Scientist: The target is Multimerin-2 from the scallop Mizuhopecten yessoensis, possibly just one domain of it, and the site lies mostly on its strands. The binder is a nanobody.

Target sequence: MNNGHDYHPSTGEFTCDVAGMYLFTLSANVSPGHEMLFCMKYNGHHWRYMAASGSGSHHQTASVSALYRMKHGDIMTVELTRNTDNTMATTTFEGVLLY

Starting nanobody: EVQLQASGGGLVQAGGSLRLSCAASGSVSNIVQMAWYRQSPGKERELVAKSLYRFIDYADSVKGRFTISNDAAKNTVDLQMNSLKPEDTAVYYCNALKEGVGPDPEPMTDVWGQGTQVTVSS

This is the structural model for those sequences.
């Protein structure tokens, strides 16, 4: 429900089936005047921040890609840890097994 | 492999101002947060101000009086302390929080600088 109450923190979740090395990619498109801080969390633990700032008069895109060794049942999540207001960002979060 | 050097402490009268500076050197690329803590005799170390990327938090006791600022070109974080009170007397410590490097899970770790004494006289 998004009728003016809350935009809340999880923007994606990946559960590992096949153990191996994964490439995770997170990107966000952030409106002018907004600042956001995303965090990829491995089994609930903070692992990698992505800061996104929409300074100036245009939308700005931030992205991060990182490798992580995943085991069966491990969970990678994306959390919107901080923002300057309750504005949502358009995000893409993917994990790809490499080997 | 990260070293923090704090400076700028000293003796000042109540109502006065001081500016603390903390310079980070070494492997600084994985620092995600810089912070100032303080410790008075007989008390636990307490957070004064922190900067996590562009997000800034202050202890309630210093809001409106203290300002944290970063200079990424010099890898420094400063604490401007205005309207100082005797209860601000403490050793002030610079702190950095580092992300782990590589694909294996590593906890984020703290790095501490040596303290600098701030003394506020009545």
């Amino acid at each position: 429900m998004n009728n003016g109450h809350d935009y809340h923190p999880s923007t994606g979740e990946f559960t590992c089936d096949v153990a191996g090395m994964y490439l995770f990619t997170l990107s966000a498109n952030v409106s002018p005047g907004h600042e956001m801080l995303f965090c990829m969390k491995y089994n609930g633990h903070h692992w990698r921040y992505m800061a996104a700032s929409g300074s100036g008069s245009h939308h700005q895109t931030a992205s991060v890609s990182a490798l992580y060794r995943m085991k069966h049942g491990d969970i990678m999540t994306v959390e919107l840890t901080r923002n300057t207001d309750n504005t949502m960002a358009t995000t893409t979060f993917e994990g790809v097994l490499l080997y | 492999e990260v070293q923090l050097q704090a400076s700028g402490g000293g003796l000042v009268q109540a109502g006065g101002s001081l500016r603390l500076s903390c310079a980070a050197s070494g492997s600084v690329s994985n620092i995600v947060q810089m912070a100032w803590y303080r410790q008075s005799p007989g008390k636990e170390r307490e957070l004064v101000a922190k900067s996590l990327y562009r997000f800034i938090d202050y202890a309630d006791s210093v809001k409106g009086r203290f300002t944290i600022s970063n200079d990424a070109a010099k890898n420094t974080v400063d604490l401007q302390m205005n309207s100082l009170k005797p209860e601000d007397t403490a050793v002030y410590y610079c702190n950095a929080l580092k992300e782990g490097v590589g694909p294996d899970p590593e906890p984020m770790t703290d790095v501490w600088g040596q303290g600098t004494q701030v003394t506020v006289s009545s």

How do they meet?

Colleague: All structures and effects on binding here are computational predictions, not measurements. Numbering is sequential along each chain, with no antibody scheme. Binder V32 in CDR1 and L52, Y53 and F55 in CDR2 cover a hydrophobic patch around target L37 and Y49. Beside it, binder R54 and D57 form salt bridges with target E35 and R82, respectively. In CDR3, E99 pairs with target R48 and D104 with target R69, while P103, P105 and M108 lie across target M21, L67, Y68, H46 and Y49.

Scientist: Do L52→E, D57→T, G102→R and D104→L together make the nanobody stick better?

Colleague: No, predicted binding is far worse. The mutant cannot be placed reliably, so its contacts are unknown. It puts a charge where leucine meets target L37 and Y49 and removes the acidic partners of target R82 and R69, any of which could contribute.

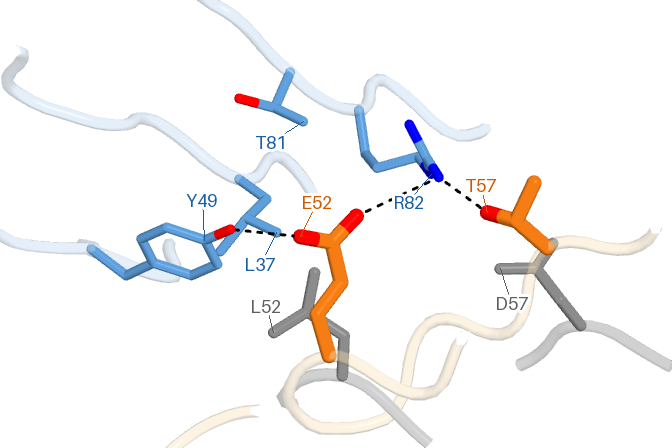
L52→E and D57→T near target L37, Y49 and R82, with old side chains gray, new ones orange and target residues blue. Only one of the repeated predictions is pictured each time, with dashes for its possible hydrogen bonds; a bond that most other predictions lack is treated as absent in the text.

Scientist: Is it true that P105→K would leave binding unaffected?

Colleague: No, binding is expected to drop. The proline rests against target Y68, and with lysine the docking becomes uncertain. Proline restricts the backbone, so in this particular design it may help hold CDR3 in place.

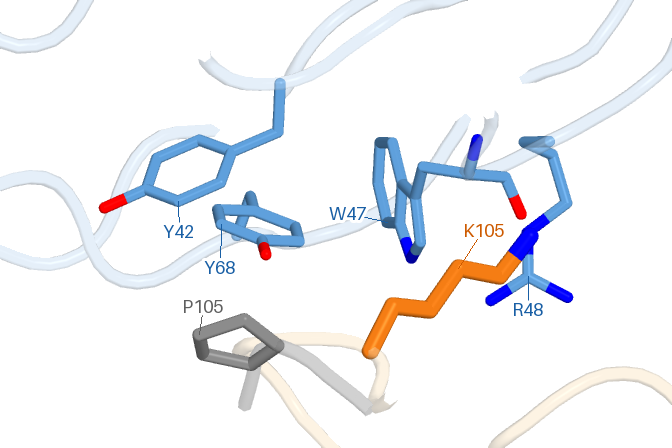
P105→K, laid onto the earlier design's pose, near target Y42, W47, R48 and Y68.

Scientist: What do V32→I, F55→M, G100→I and G102→S do to binding?

Colleague: They greatly weaken predicted binding, leaving no dependable arrangement to inspect. Binder V32 normally touches target Y49, and the F55 ring spans target E35, M36, L37, R82 and N83. Losing that ring might hurt, as might replacing two flexible glycines near target R48, but the effects cannot be separated.

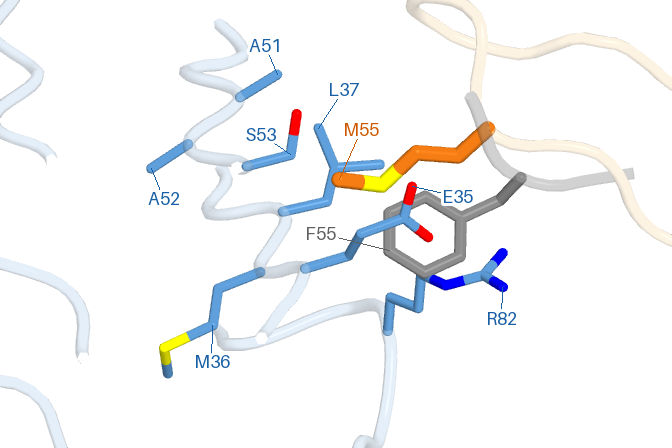
F55→M near target E35, M36, L37 and R82.

Scientist: How would Y53→M change the interaction?

Colleague: It would strengthen it, by the prediction, and this becomes the best design so far. Methionine touches target L37, Y49 and A51, just as tyrosine does. Elsewhere, binder P107 gains target H45, while binder R54 and F55 lose their close fit against target E35 and N83, respectively. A flexible, nonpolar chain may settle into this patch more easily than a rigid ring.

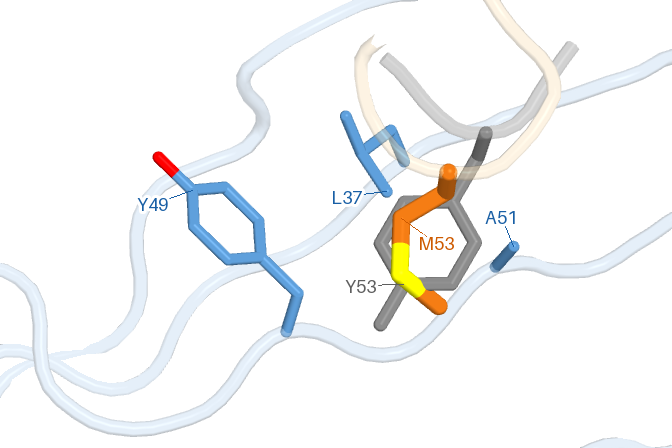
Y53→M beside target L37, Y49 and A51.

Scientist: With M53 kept, do L52→I, F55→E, P103→Y and M108→Y improve the grip?

Colleague: No, modelled binding is much worse, and the nanobody has no clear placement. Glutamate puts a negative charge where the F55 ring meets target L37 and the acidic E35. The tyrosines might also crowd target M21 and the stretch around target H46, W47 and Y49.

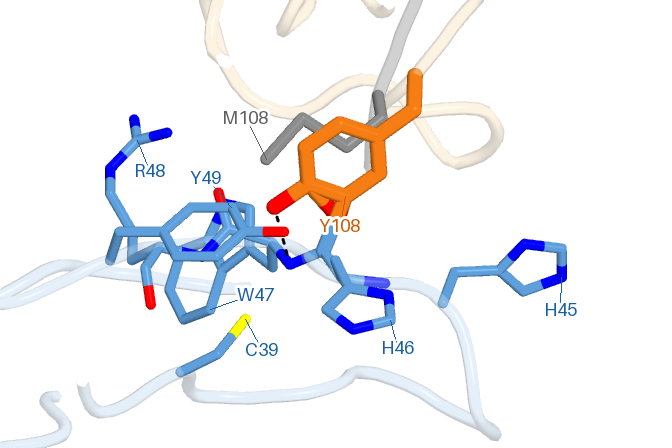
M108→Y near target H46, W47 and Y49.

Scientist: Would binding be unaffected by P103→E, D104→T, P107→E and M108→D?

Colleague: No, it is predicted to fall sharply. Three nonpolar residues that cover target M21, H45, H46, W47 and Y49 become acids, and the partner of target R69 loses its charge. The new contacts are unresolved, but burying acids against this largely aromatic surface is probably costly.

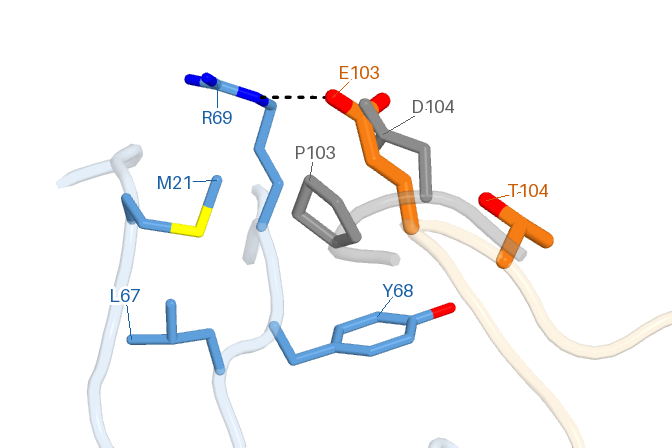
P103→E and D104→T near target M21, L67, Y68 and R69.

Scientist: What happens to binding with L52→I and I56→A?

Colleague: It weakens greatly in the prediction. Isoleucine at 52 still meets target L37 and Y49. Binder I56 only grazes target R82, whereas A56 makes a backbone hydrogen bond to it. These contacts do not explain the loss.

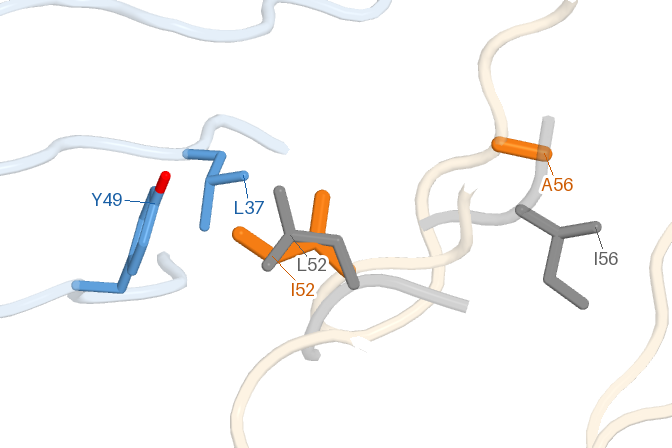
L52→I and I56→A with target L37 and Y49.

Scientist: How would F55→D alter the interaction?

Colleague: It is expected to weaken it severely. Aspartate keeps contact with target L37 and R82 but gives up target E35 and M36. It forms a salt bridge with R82 while binder D57 loses its own, so the mutant seems to trade one ion pair for another and sacrifice the ring's broad coverage.

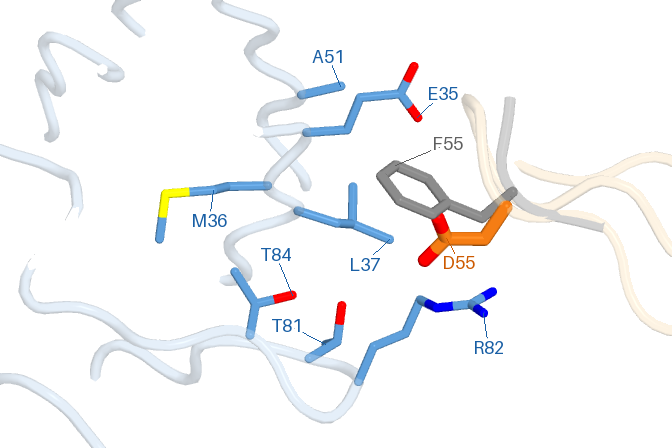
F55→D among target E35, M36, L37 and R82.

Scientist: Do P103→T and M108→P make the binder hold tighter?

Colleague: No, computed binding is worse. Threonine keeps target M21 and adds L67, but proline at 108 reaches only target W47, where methionine also reaches H46 and Y49. Binder D104 loses its salt bridge to target R69, and binder P107 loses target H45. Reduced coverage by CDR3 is a plausible cause.

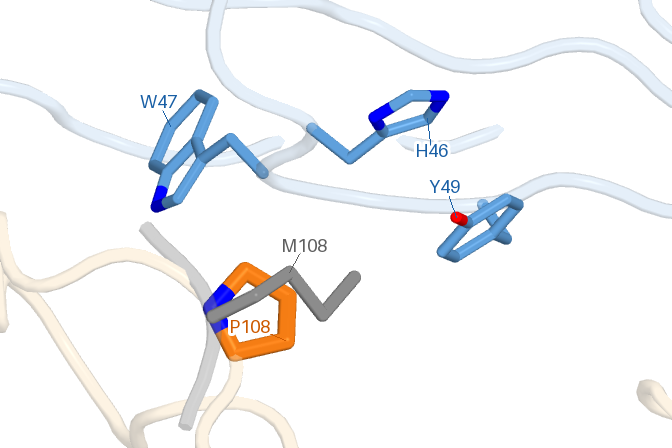
M108→P beside target H46, W47 and Y49.

Scientist: Is it true that L52→I alone would make no difference?

Colleague: No, predicted binding drops. Both isomers touch target L37 and Y49, so shape may be the issue, since isoleucine branches closer to the backbone. The drop is smaller than when I56→A comes with it, suggesting that the alanine adds a cost in that pair.

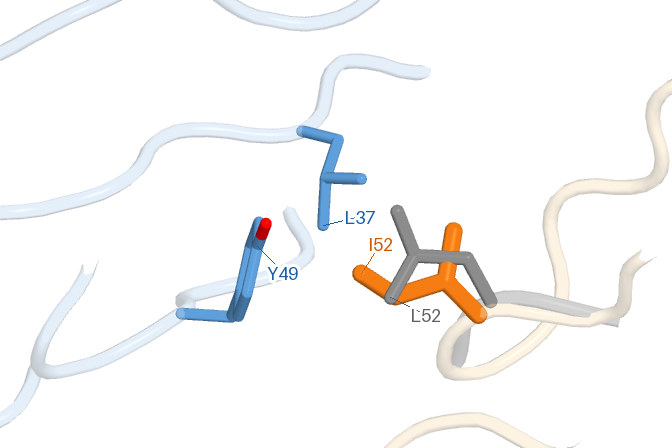
L52→I beside target L37 and Y49.

Scientist: What does L52→G do to binding?

Colleague: It weakens modelled binding drastically, and no trustworthy complex emerges. Glycine has no side chain to offer target L37 and Y49, and it loosens the backbone. Because this is a single change, it points to the leucine as an anchor.

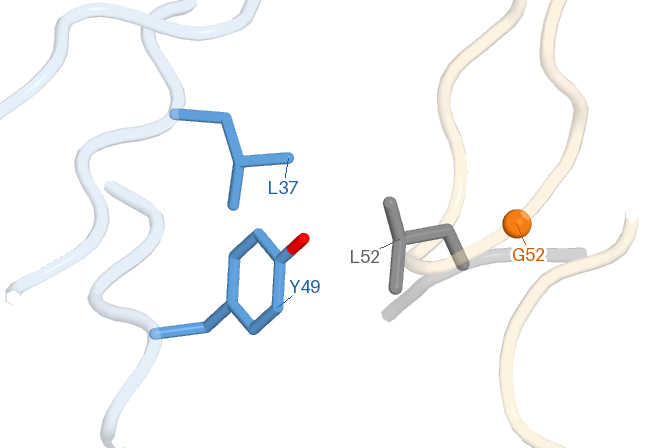
L52→G beside target L37 and Y49.

Scientist: How would L52→R, P103→R, D104→G and P105→V affect the interaction?

Colleague: They would make it much weaker, according to the prediction, with the binder's position left in doubt. Arginines replace nonpolar residues facing target L37, Y49 and M21, glycine cannot pair with target R69, and the proline against target Y68 is gone. Charge on hydrophobic surfaces is one possible cause among several.

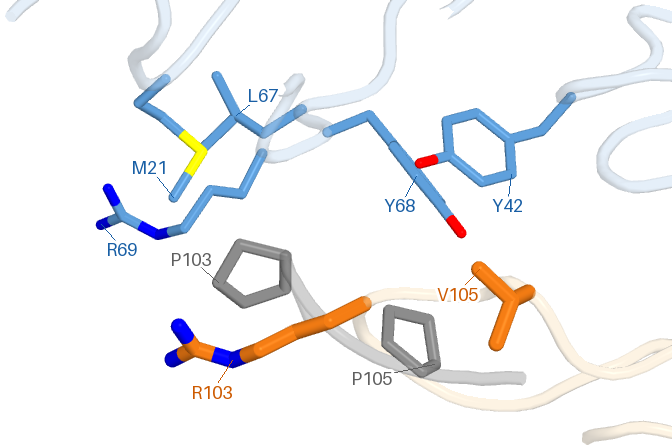
P103→R and P105→V near target M21, L67, Y68 and R69.

Scientist: Does the nanobody stick better with E99→R and M108→L?

Colleague: No, it is predicted to bind far worse, with no settled orientation. Binder E99 lies along target R48 and hydrogen bonds to the backbone of target Y49, so arginine could break that bond and repel R48. Branched leucine may also follow target H46, W47 and Y49 less well than methionine.

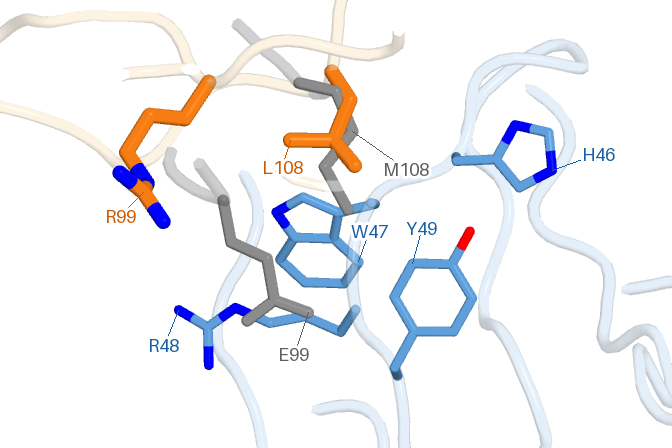
M108→L and E99→R near target H46, W47, R48 and Y49.

Scientist: Would L52→Y and F55→Y leave binding where it is?

Colleague: No, expected binding declines. Binder Y52 keeps target L37 and Y49, while Y55 exchanges target E35 and M36 for A51. The nanobody shifts: its Q33, I56 and L97 gain contacts with target Y49, R82 and H46, respectively, but its V32 leaves Y49 and its M53 leaves both L37 and Y49. The larger side chains may push their neighbors off the patch.

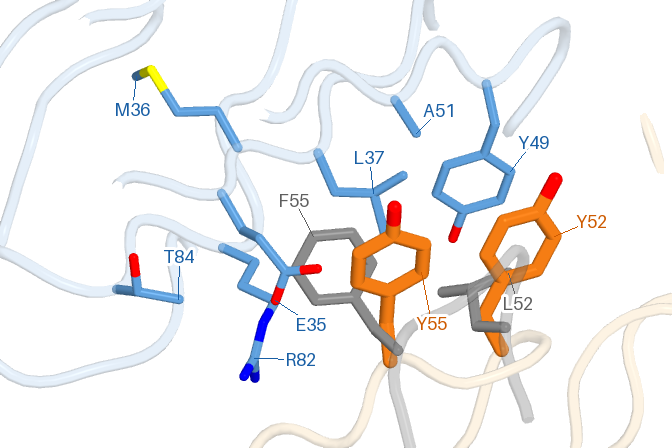
F55→Y and L52→Y near target E35, L37, Y49, A51 and R82.

Scientist: What do L52→I, I56→N, P103→F and D104→F do?

Colleague: They cut predicted binding sharply. Binder I52 keeps leucine's partners, and N56 adds a backbone hydrogen bond to target R82. Position 103 moves from target M21 to L67, and 104 abandons its salt bridge with target R69 to touch M21. Other contacts appear, including a salt bridge from binder E99 to target R48, but they apparently cannot offset the rearrangement and L52→I, which is unfavorable alone.

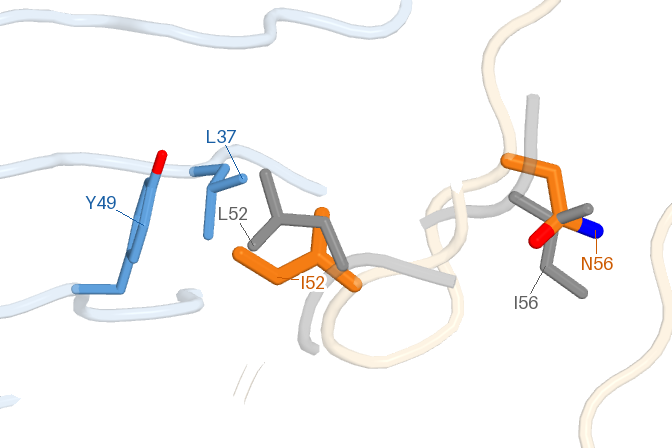
L52→I and I56→N with target L37 and Y49.

Scientist: How would R54→G and P105→K change the interaction?

Colleague: They are predicted to strengthen it greatly, making this the best design so far. Binder R54 only brushes target E35 and A51 through S53, and glycine makes no lasting contact. Lysine at 105 keeps the backbone hydrogen bond to target Y68 without proline's snug fit, and binder P103 now leans on that tyrosine. P105→K alone is unfavorable in the starting design, so context appears to matter. Glycine might relax CDR2, but no mutant isolates it.

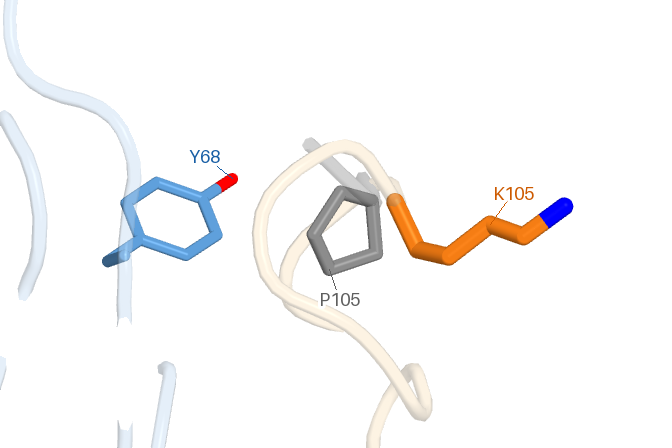
P105→K beside target Y68.

Scientist: With G54 and K105 carried forward, do V32→I, L52→R, G100→D and P107→M improve binding?

Colleague: No, computed binding is far worse. Binder I32 and D100 retain the old contacts with target Y49 and R48, and R52 stays against target L37 and Y49, even hydrogen bonding to the latter. Position 107 moves from target W47 to H45, binder E106 gains target Y42, and binder P103 loses target Y68. The hydrogen bond may not repay the cost of placing a charge on the hydrophobic patch.

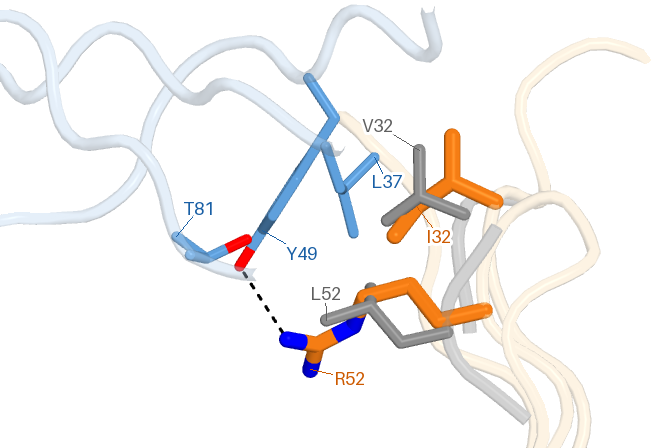
L52→R and V32→I near target L37, Y49 and T81.

Scientist: Is it true that M34→R, G100→N, G102→M and T109→I would leave binding unaffected?

Colleague: No, predicted binding rises, and all four enter the best design so far. Binder positions 34 and 109 have no consistent target contact before or after. N100 keeps glycine's backbone hydrogen bond to target R48, and M102 skims target Y68, where glycine skims both R48 and Y68. Binder P103 actually loses target Y68, and D104 loses its salt bridge to target R69, so the contacts leave the gain unexplained.

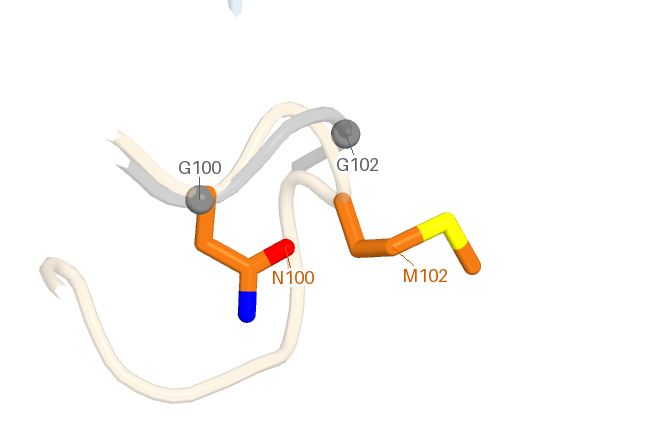
G100→N and G102→M, with no target residue close enough to be drawn.

Scientist: What do F55→L and D104→V do to that design's binding?

Colleague: They weaken it greatly in the prediction. Valine touches target R69 as the aspartate does. Leucine holds target L37 and R82 but misses E35 and M36, as aspartate at 55 also does. That suggests the ring's reach matters, although the valine may share the blame.

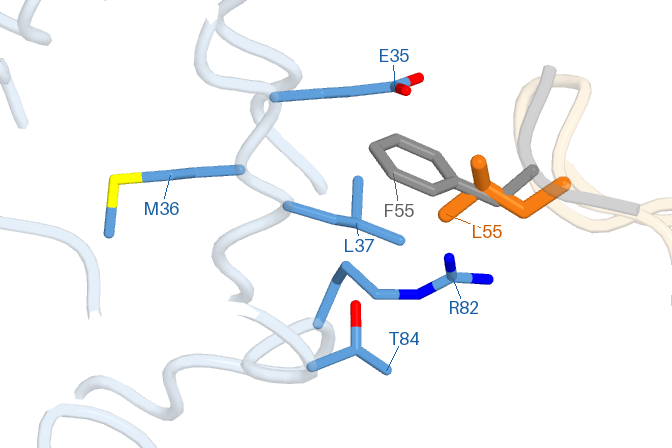
F55→L among target E35, M36, L37 and R82.

Scientist: Which design is best overall?

Colleague: The one carrying Y53→M, then R54→G and P105→K, then M34→R, G100→N, G102→M and T109→I. It is predicted to bind far better than the start, and its interface is modelled with confidence.

Final sequence: EVQLQASGGGLVQAGGSLRLSCAASGSVSNIVQRAWYRQSPGKERELVAKSLMGFIDYADSVKGRFTISNDAAKNTVDLQMNSLKPEDTAVYYCNALKENVMPDKEPMIDVWGQGTQVTVSS

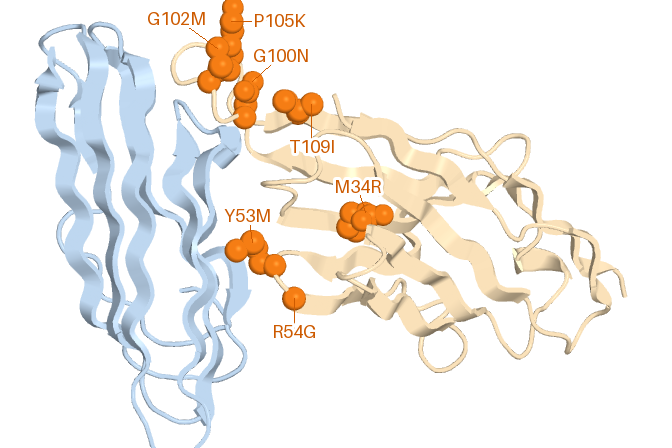
The final complex, with the target pale blue, the binder pale orange and side chains that differ from the start as orange spheres.

Scientist: What does this target want from a binder?

Colleague: The predictions favor well-fitted nonpolar side chains over target L37 and Y49. Single changes give the firmest evidence: leucine at binder 52 beats isoleucine and glycine, methionine at 53 beats tyrosine, and phenylalanine at 55 beats aspartate. Binder V32 completes the patch, and D57 pairs with target R82 at its edge. Position 54 can do without a side chain.

Along CDR3, the favored design keeps acidic E99 beside target R48, P103 against target M21 and L67, P107 against target Y42 and W47, and flexible M108 across target H46, W47 and Y49. Hydrogen bonds involving the backbone link binder positions 99, 100, 103 and 105 to target Y49, R48, R69 and Y68, respectively. Binder D104 stays beside target R69, though its salt bridge seems dispensable. These preferences are less certain, because most CDR3 changes come in groups.

The predictions argue against charge or a different shape at binder 52, losing the ring at 55, a positive charge at 99, and acids along the nonpolar face of CDR3. They favor keeping the hydrophobic fit intact over gaining a hydrogen bond or salt bridge at its expense.